Designing a nanobody against a Bradyrhizobium HNH domain-containing protein

Target sequence: MADVIYKRCYFDWGGRCAYCDVALSRQKTGGNVKASIDHFIPLAKGGQNGRSNRVLACYPCNLAKGDTDPRETNQWPDVEQRLAEIAATPLLSHGKLRQLIPELVKQLGVGA

Starting nanobody sequence: QVQLQESGGGLVQPGGSLRLSCAASGFSVRFSIMSWVRQAPGEGREWVSSISPGGGFIYYADSVKGRFTIARDNVKNTLYLLMDSLKSDDTAVYYCARLPLAKNSASWGQGTQVTVSS

This is the structural model for those sequences.
């Protein structure tokens, strides 16, 4: 998978399988399972090839889902909700998020 | 309605341990930027730890690194802060917070008091 697409998807999903929550990495190493990118709505079912339809998953979960159309089965409402949030969120890198966290904390109201 | 409720604070001796909990409702902890922030009497807010959406990236302030662990339980929709090797400087009210991202607003609870005293 392309390096930039992988890094963005990895960040959006926190480096863990969206379906079973196992820790993932680009290569199988140190107890991490190899990552794949799933199209939530399969391309064969009219899903788009973009960030709002990309889910980080382990290969077993990706294969088990197969061409299942989640709009028909409603099996993964948490994943659907997260994709909606991703579509509404500016693309952030790990480095930018690490820099932003102290600033976002300063914006929290105390006692408000 | 977004709500956050901290618990698990208390009085503990130096070197002791505590586990703080933050029960959340109205949103998914799993896919939010969740943070612990503390405020000692008469001082400003100090960032303690954060966990990224999906849980793969974890950040700590230098003052707590190696002693505190942030964790979550997606089934209970609950955030945790495991505090070990507590020091008097850790005395504060601890808040859990959902940091603003996209169009959601920042949210935080009412806090739980941690007091480290001999």
């Amino acid at each position: 998978m392309a390096d930039v697409i992988y890094k963005r998807c990895y960040f959006d999903w926190g480096g863990r399988c969206a379906y079973c929550d196992v820790a993932l990495s680009r290569q199988k190493t140190g107890g991490n399972v190899k990552a794949s990118i799933d199209h939530f709505i399969p391309l064969a079912k009219g899903g788009q090839n973009g960030r709002s339809n990309r889910v980080l998953a382990c290969y077993p979960c990706n294969l088990a889902k197969g061409d299942t159309d989640p709009r028909e089965t409603n099996q993964w409402p948490d994943v659907e909700q997260r994709l909606a949030e991703i579509a509404a969120t500016p693309l952030l890198s790990h480095g930018k998020l690490r820099q932003l966290i102290p600033e976002l904390v300063k914006q929290l109201g105390v006692g408000a | 309605q977004v709500q956050l409720q901290e618990s698990g604070g208390g009085l503990v001796q130096p070197g002791g341990s505590l586990r703080l909990s933050c029960a959340a409702s109205g949103f998914s902890v799993r896919f939010s930027i969740m943070s612990w922030v503390r405020q000692a009497p008469g001082e400003g807010r100090e960032w303690v730890s954060s966990i990224s959406p999906g849980g793969g990236f974890i950040y700590y302030a230098d003052s707590v690194k190696g002693r505190f662990t942030i964790a979550r339980d997606n089934v209970k929709n609950t955030l945790y802060l495991l505090m070990d090797s507590l020091k008097s400087d850790d005395t504060a009210v601890y808040y859990c917070a959902r940091l603003p991202l996209a169009k959601n607003s920042a949210s935080w609870g009412q806090g739980t008091q941690v007091t480290v005293s001999s």

The site on this HNH domain-containing protein combines a loop, Gly14 to Asp21, with helical surfaces that include Trp13, Arg82, His94 and Ile101. The nanobody's binding loops CDR1 and CDR2 meet the target loop and nearby helices, while CDR3 and part of the framework lie along the target's C-terminal region. Numbering is sequential along each chain, not by an antibody scheme.

All structures and binding effects here are computed, not measured. Each variant adds one nanobody mutation to the working design, the best so far, and is compared with it.

Q: Gain, loss or no change from G54D?

A: A predicted loss. Gly54 in CDR2 just grazes target Trp13, Gly14, Arg16 and Asp21. The aspartate variant cannot be placed reliably, so the cause is uncertain, but a side chain may crowd this spot.

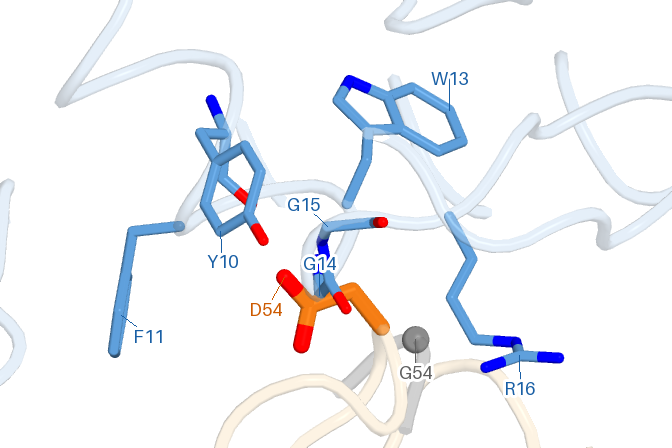
G54D laid onto the earlier pose, with the old residue gray, the new one orange and target residues, including Trp13, Gly14 and Arg16, blue. Dashes in these pictures mark polar contacts in a single prediction; the text follows the consensus of the predictions, so the two can differ.

Q: I'm tempted to drop R30A from the panel. Would that mean missing a better binder?

A: No, drop it; predicted binding declines. Arg30 in CDR1 hydrogen-bonds to the backbone of target Cys17 and Ala18. Alanine's methyl group cannot make those bonds, and no dependable binding arrangement emerges.

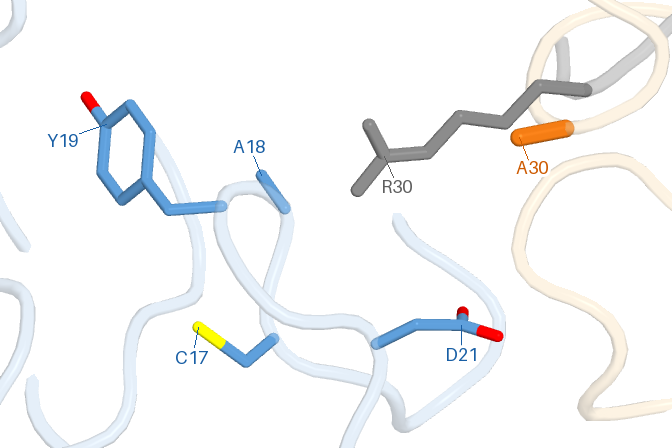
R30A beside target Cys17, Ala18 and Asp21.

Q: Imagine a variant that differs from the working design only by S105T. How would its affinity compare?

A: Predicted affinity is higher, and S105T joins the working design. Neither residue at this CDR3 position keeps steady contact with the target. Elsewhere, nanobody Trp47 now meets target Arg98, and nanobody Ala97 meets target Leu108, so the benefit may be indirect.

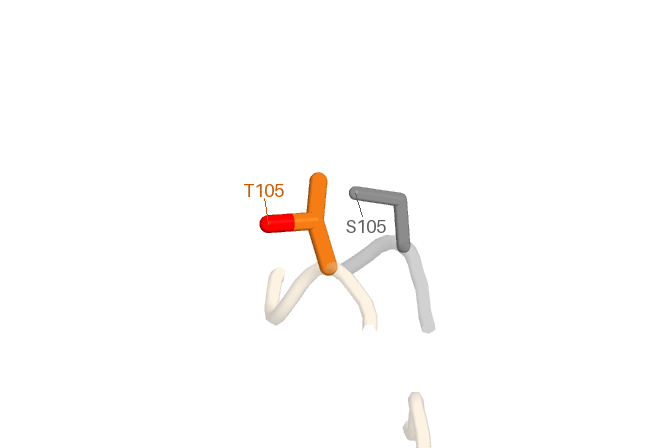
S105T, with no target residue near enough to draw.

Q: Does N104G bring a gain, a loss or no change?

A: A computed loss. Asn104 in CDR3 hydrogen-bonds to target Glu85, while the glycine variant's placement is uncertain. Losing the amide and loosening the loop could both contribute.

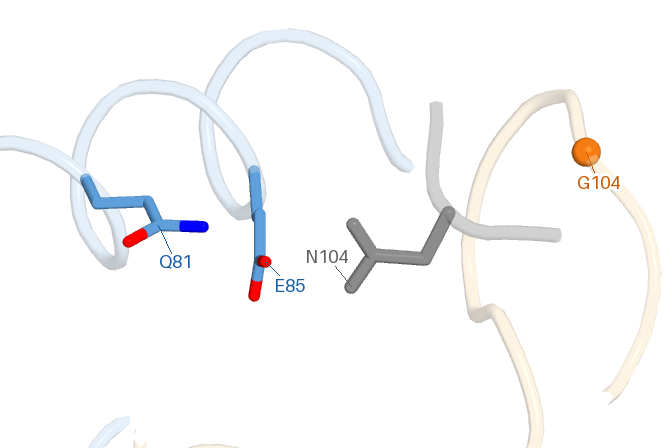
N104G laid onto the earlier pose, near target Gln81 and Glu85.

Q: Would skipping P53R mean missing a better binder?

A: No, modelled binding falls sharply. Pro53 in CDR2 rests against target Arg82, and the variant has no trustworthy pose. Arginine probably brings like charges together while giving up proline's backbone restraint.

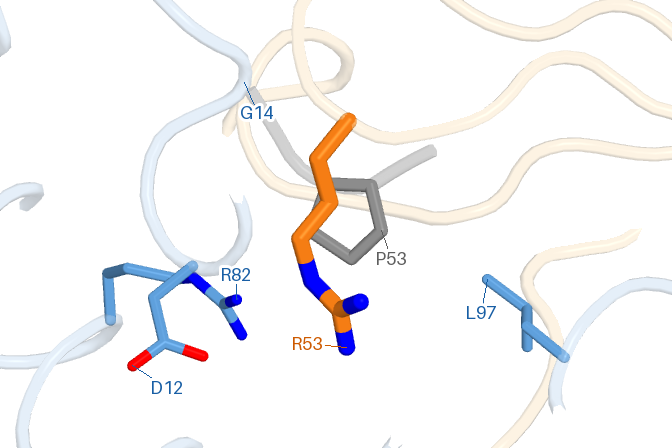
P53R near target Asp12, Gly14 and Arg82.

Q: Suppose the only change is F57D. How would affinity compare?

A: It is predicted to be far lower. Phe57 in CDR2 nestles against target Tyr10, Phe11, Gly14 and His94. With aspartate, the complex is poorly defined. A small, charged group is probably a bad substitute for a ring among these mostly aromatic neighbours.

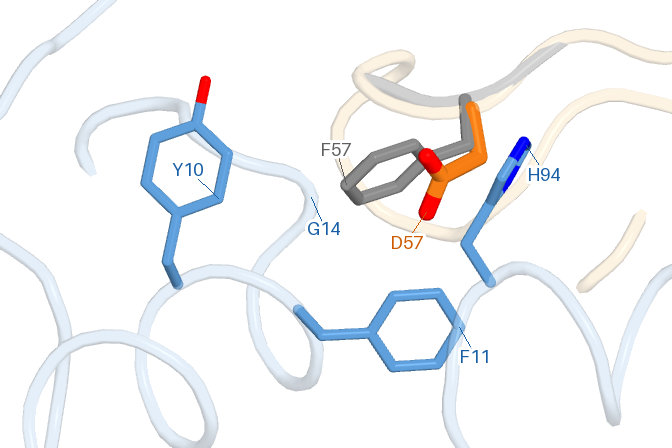
F57D laid onto the earlier pose, beside target Tyr10, Phe11 and His94.

Q: Gain, loss or no change from F31T?

A: A large predicted loss. Phe31 in CDR1 lies against target Trp13, Ala18, Asp78 and Arg82, bridging segments far apart in sequence. Threonine is probably too small to span them, and the variant finds no convincing fit.

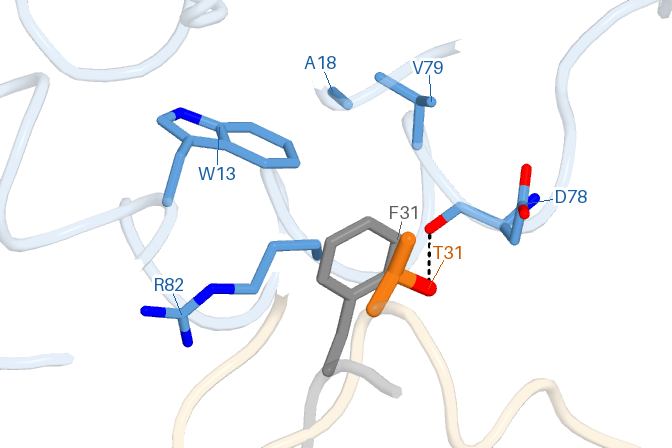
F31T among target Trp13, Ala18, Asp78 and Arg82.

Q: If I leave out G54V, do I miss a better binder?

A: No, binding is expected to weaken. Valine presses on target Trp13 and Arg16, which glycine only brushes, but nanobody Trp47 loses target Arg98 and the CDR3 contacts rearrange. Making room for valine may shift the whole nanobody.

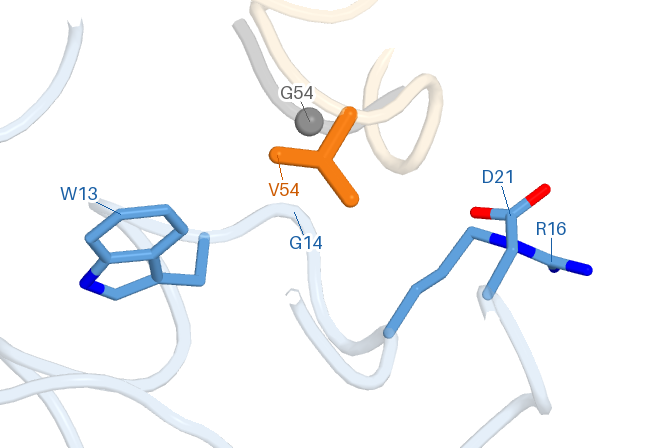
G54V next to target Trp13, Gly14 and Arg16.

Q: Picture the working design with Y59N. Where would its affinity stand?

A: Far lower, by prediction. Tyr59 in CDR2 hydrogen-bonds to target His94 and also lies against Leu97, Arg98 and Ile101 on the same helix. The variant's pose is unresolved. Asparagine can hydrogen-bond too, but probably lacks the necessary reach and broad surface.

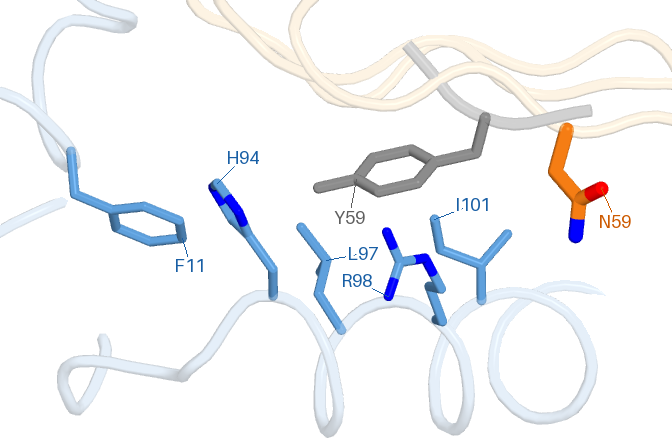
Y59N facing target His94, Leu97, Arg98 and Ile101.

Q: Is P100N a gain, a loss or no change?

A: A predicted gain, so P100N is carried forward with S105T. Pro100 in CDR3 touches target Leu104 and Gln107, whereas asparagine has no lasting target partner, and neighbouring residues shed some packing too. In exchange, nanobody Arg98 forms a salt bridge with target Glu85, the backbone of nanobody Tyr60 hydrogen-bonds to the target's own Arg98, and nanobody Trp47 reaches target Pro102. Removing a rigid proline may let the interface settle differently.

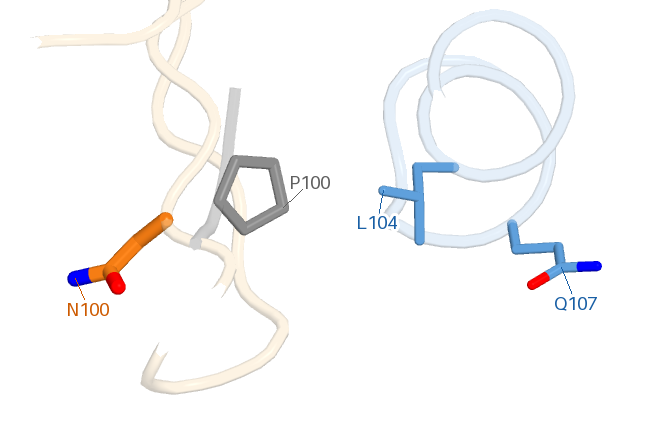
P100N near target Leu104 and Gln107.

Q: I'm tempted to drop L101W. Would I be passing over a better binder?

A: No, computed binding declines. Leu101 in CDR3 touches target Thr89, and tryptophan extends that to target Leu92, Leu97, Leu100 and Leu104. However, nanobody Trp47 and Tyr60 lose their contacts with target Arg98. The bigger ring may gain local packing at the expense of the overall fit.

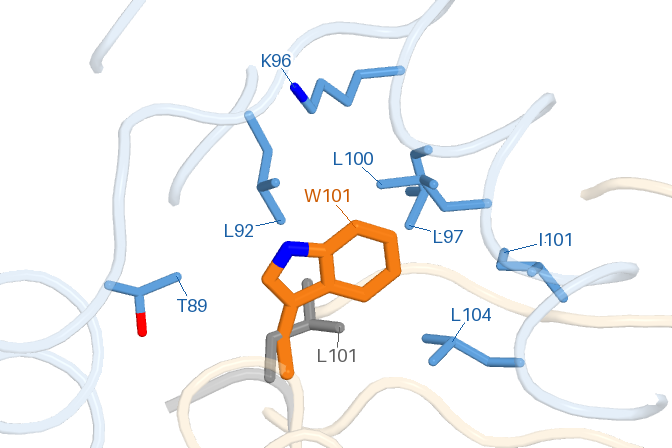
L101W among target Thr89, Leu92, Leu97, Leu100 and Leu104.

Q: Imagine changing only F31I. How would affinity compare?

A: Modelled affinity is much lower. Phe31 now contacts target Trp13, Ala18, Asp78, Val79 and Arg82; isoleucine keeps only Asp78 and Arg82. Nanobody Arg30 also trades its bonds to target Cys17 and Asp21 for a salt bridge with Asp78. Together with F31T, this suggests that the ring's size and shape matter beyond simple hydrophobicity.

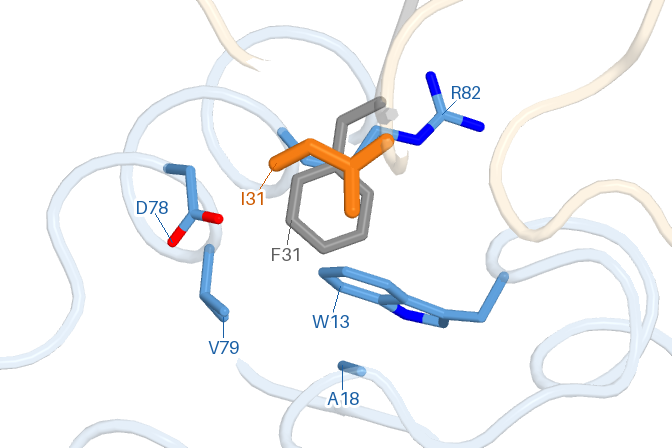
F31I beside target Trp13, Ala18, Asp78, Val79 and Arg82.

Q: Gain, loss or no change from G54F?

A: A large computed loss. Phenylalanine turns glycine's light touch into packing against target Trp13 and Gly14. Yet nanobody Gly56 loses its backbone hydrogen bond to target Gly14, and nanobody Phe31 and Phe57 lose target Ala18 and Tyr10, respectively. Charged, branched and aromatic replacements all fare worse, suggesting a need for glycine's smallness or flexibility.

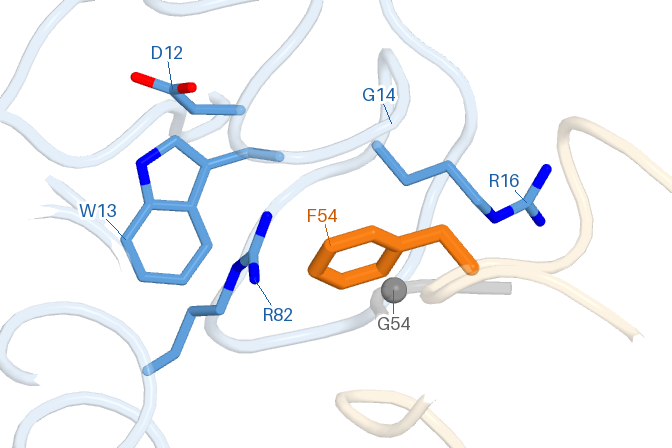
G54F near target Trp13, Gly14 and Arg16.

Q: Would dropping S52A from the panel mean missing a better binder?

A: Yes, keep it; predicted binding improves, and S52A enters the working design. Ser52 in CDR2 only skims target Gly14, and alanine only skims target Leu97. These faint contacts do not explain the gain.

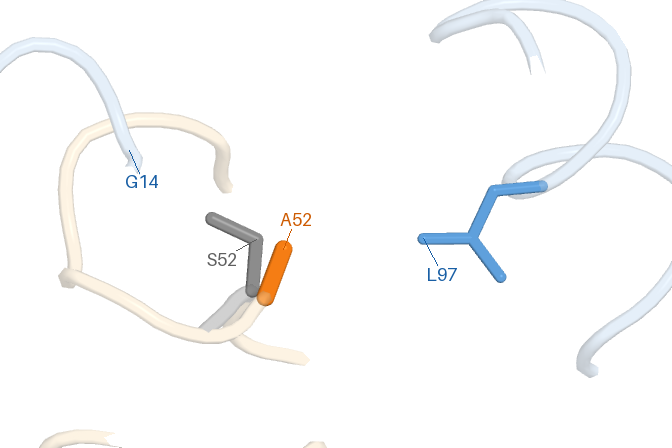
S52A with target Gly14 and Leu97.

Q: Suppose a variant differs only by G55R. How would its affinity compare?

A: Expected affinity is far lower. Gly55 in CDR2 lightly touches target Gly14 and Arg16. The new residue hydrogen-bonds to target Asn32 and the Gly14 backbone, but puts its positive charge beside target Arg16. Nanobody Pro53 and Gly56 also lose their backbone bonds to Gly14. Repulsion and a displaced turn probably outweigh the new bonds.

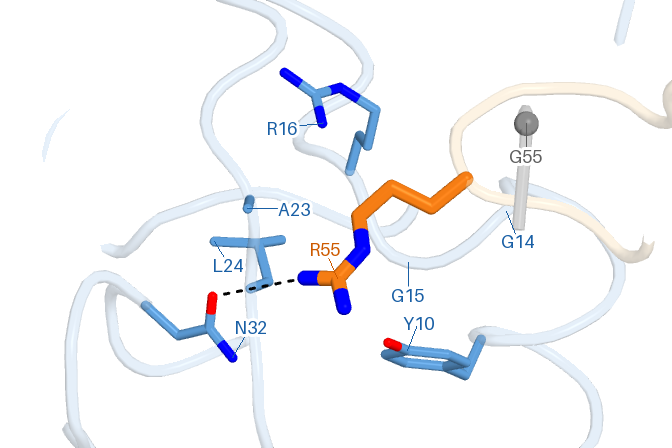
G55R, with the earlier binder laid onto the new pose, near target Gly14, Arg16 and Asn32.

Q: Does R30Y give a gain, a loss or no change?

A: A large predicted loss. By now Arg30 has a salt bridge to target Asp21 as well as its bonds to the Cys17 and Ala18 backbone. The tyrosine variant cannot be positioned with confidence. Since alanine also does worse, arginine's charge and hydrogen-bond donors seem to matter more than bulk.

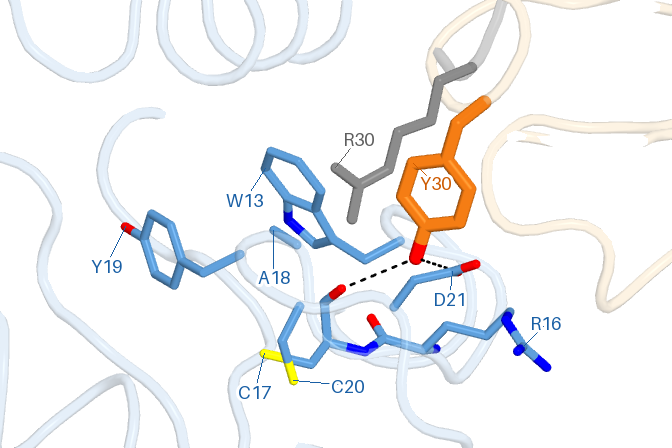
R30Y beside target Cys17, Ala18 and Asp21.

Q: If I set A106I aside, do I miss a better binder?

A: No, it is predicted to bind about the same, so the working design keeps Ala106. Both side chains at this CDR3 position rest on target Leu108, and the larger one finds no new partner.

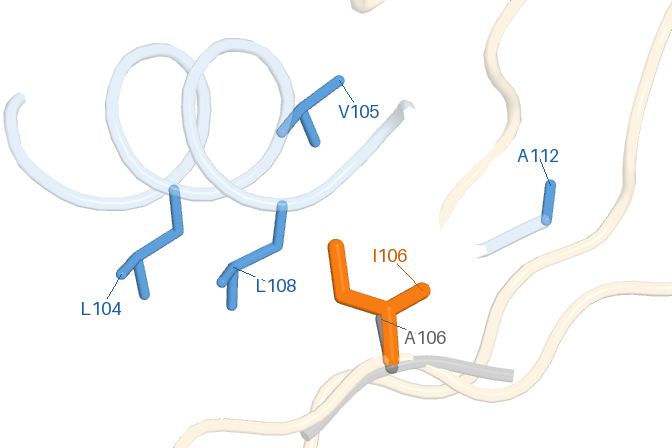
A106I near target Leu104, Val105 and Leu108.

The best design overall combines S52A, P100N and S105T. It is predicted to bind far better than the starting nanobody, with a confidently modelled interface.

Final sequence: QVQLQESGGGLVQPGGSLRLSCAASGFSVRFSIMSWVRQAPGEGREWVSSIAPGGGFIYYADSVKGRFTIARDNVKNTLYLLMDSLKSDDTAVYYCARLNLAKNTASWGQGTQVTVSS

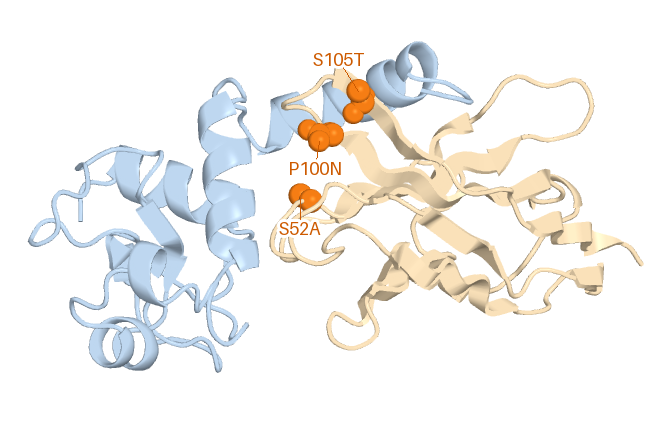
The final complex, with the target pale blue, the nanobody pale orange and the side chains changed by S52A, P100N and S105T as orange spheres.

For this target, the predictions favor an arginine at nanobody position 30, bonding to the target loop's backbone and Asp21. They also favor aromatic side chains: Phe31 between target Trp13 and Arg82, Phe57 against target Tyr10 and Phe11, and Tyr59 along the target helix from His94 to Ile101. The CDR2 turn does best with Pro53, Gly54 and Gly55 intact, its backbone bonding to target Gly14. Framework Val37 and Trp47 add hydrophobic contact around target Val105, though no variant tests them.

The predicted gains come from modest changes to residues that end up making little direct contact: alanine at 52, asparagine at 100 and threonine at 105. In CDR3, the predictions also favor keeping Leu101 and Asn104, while position 106 accepts alanine or isoleucine. They argue against shrinking the aromatic residues, adding bulk or charge to the CDR2 turn, placing positive charge near target Arg16 or Arg82, and enlarging a side chain at the cost of contacts elsewhere.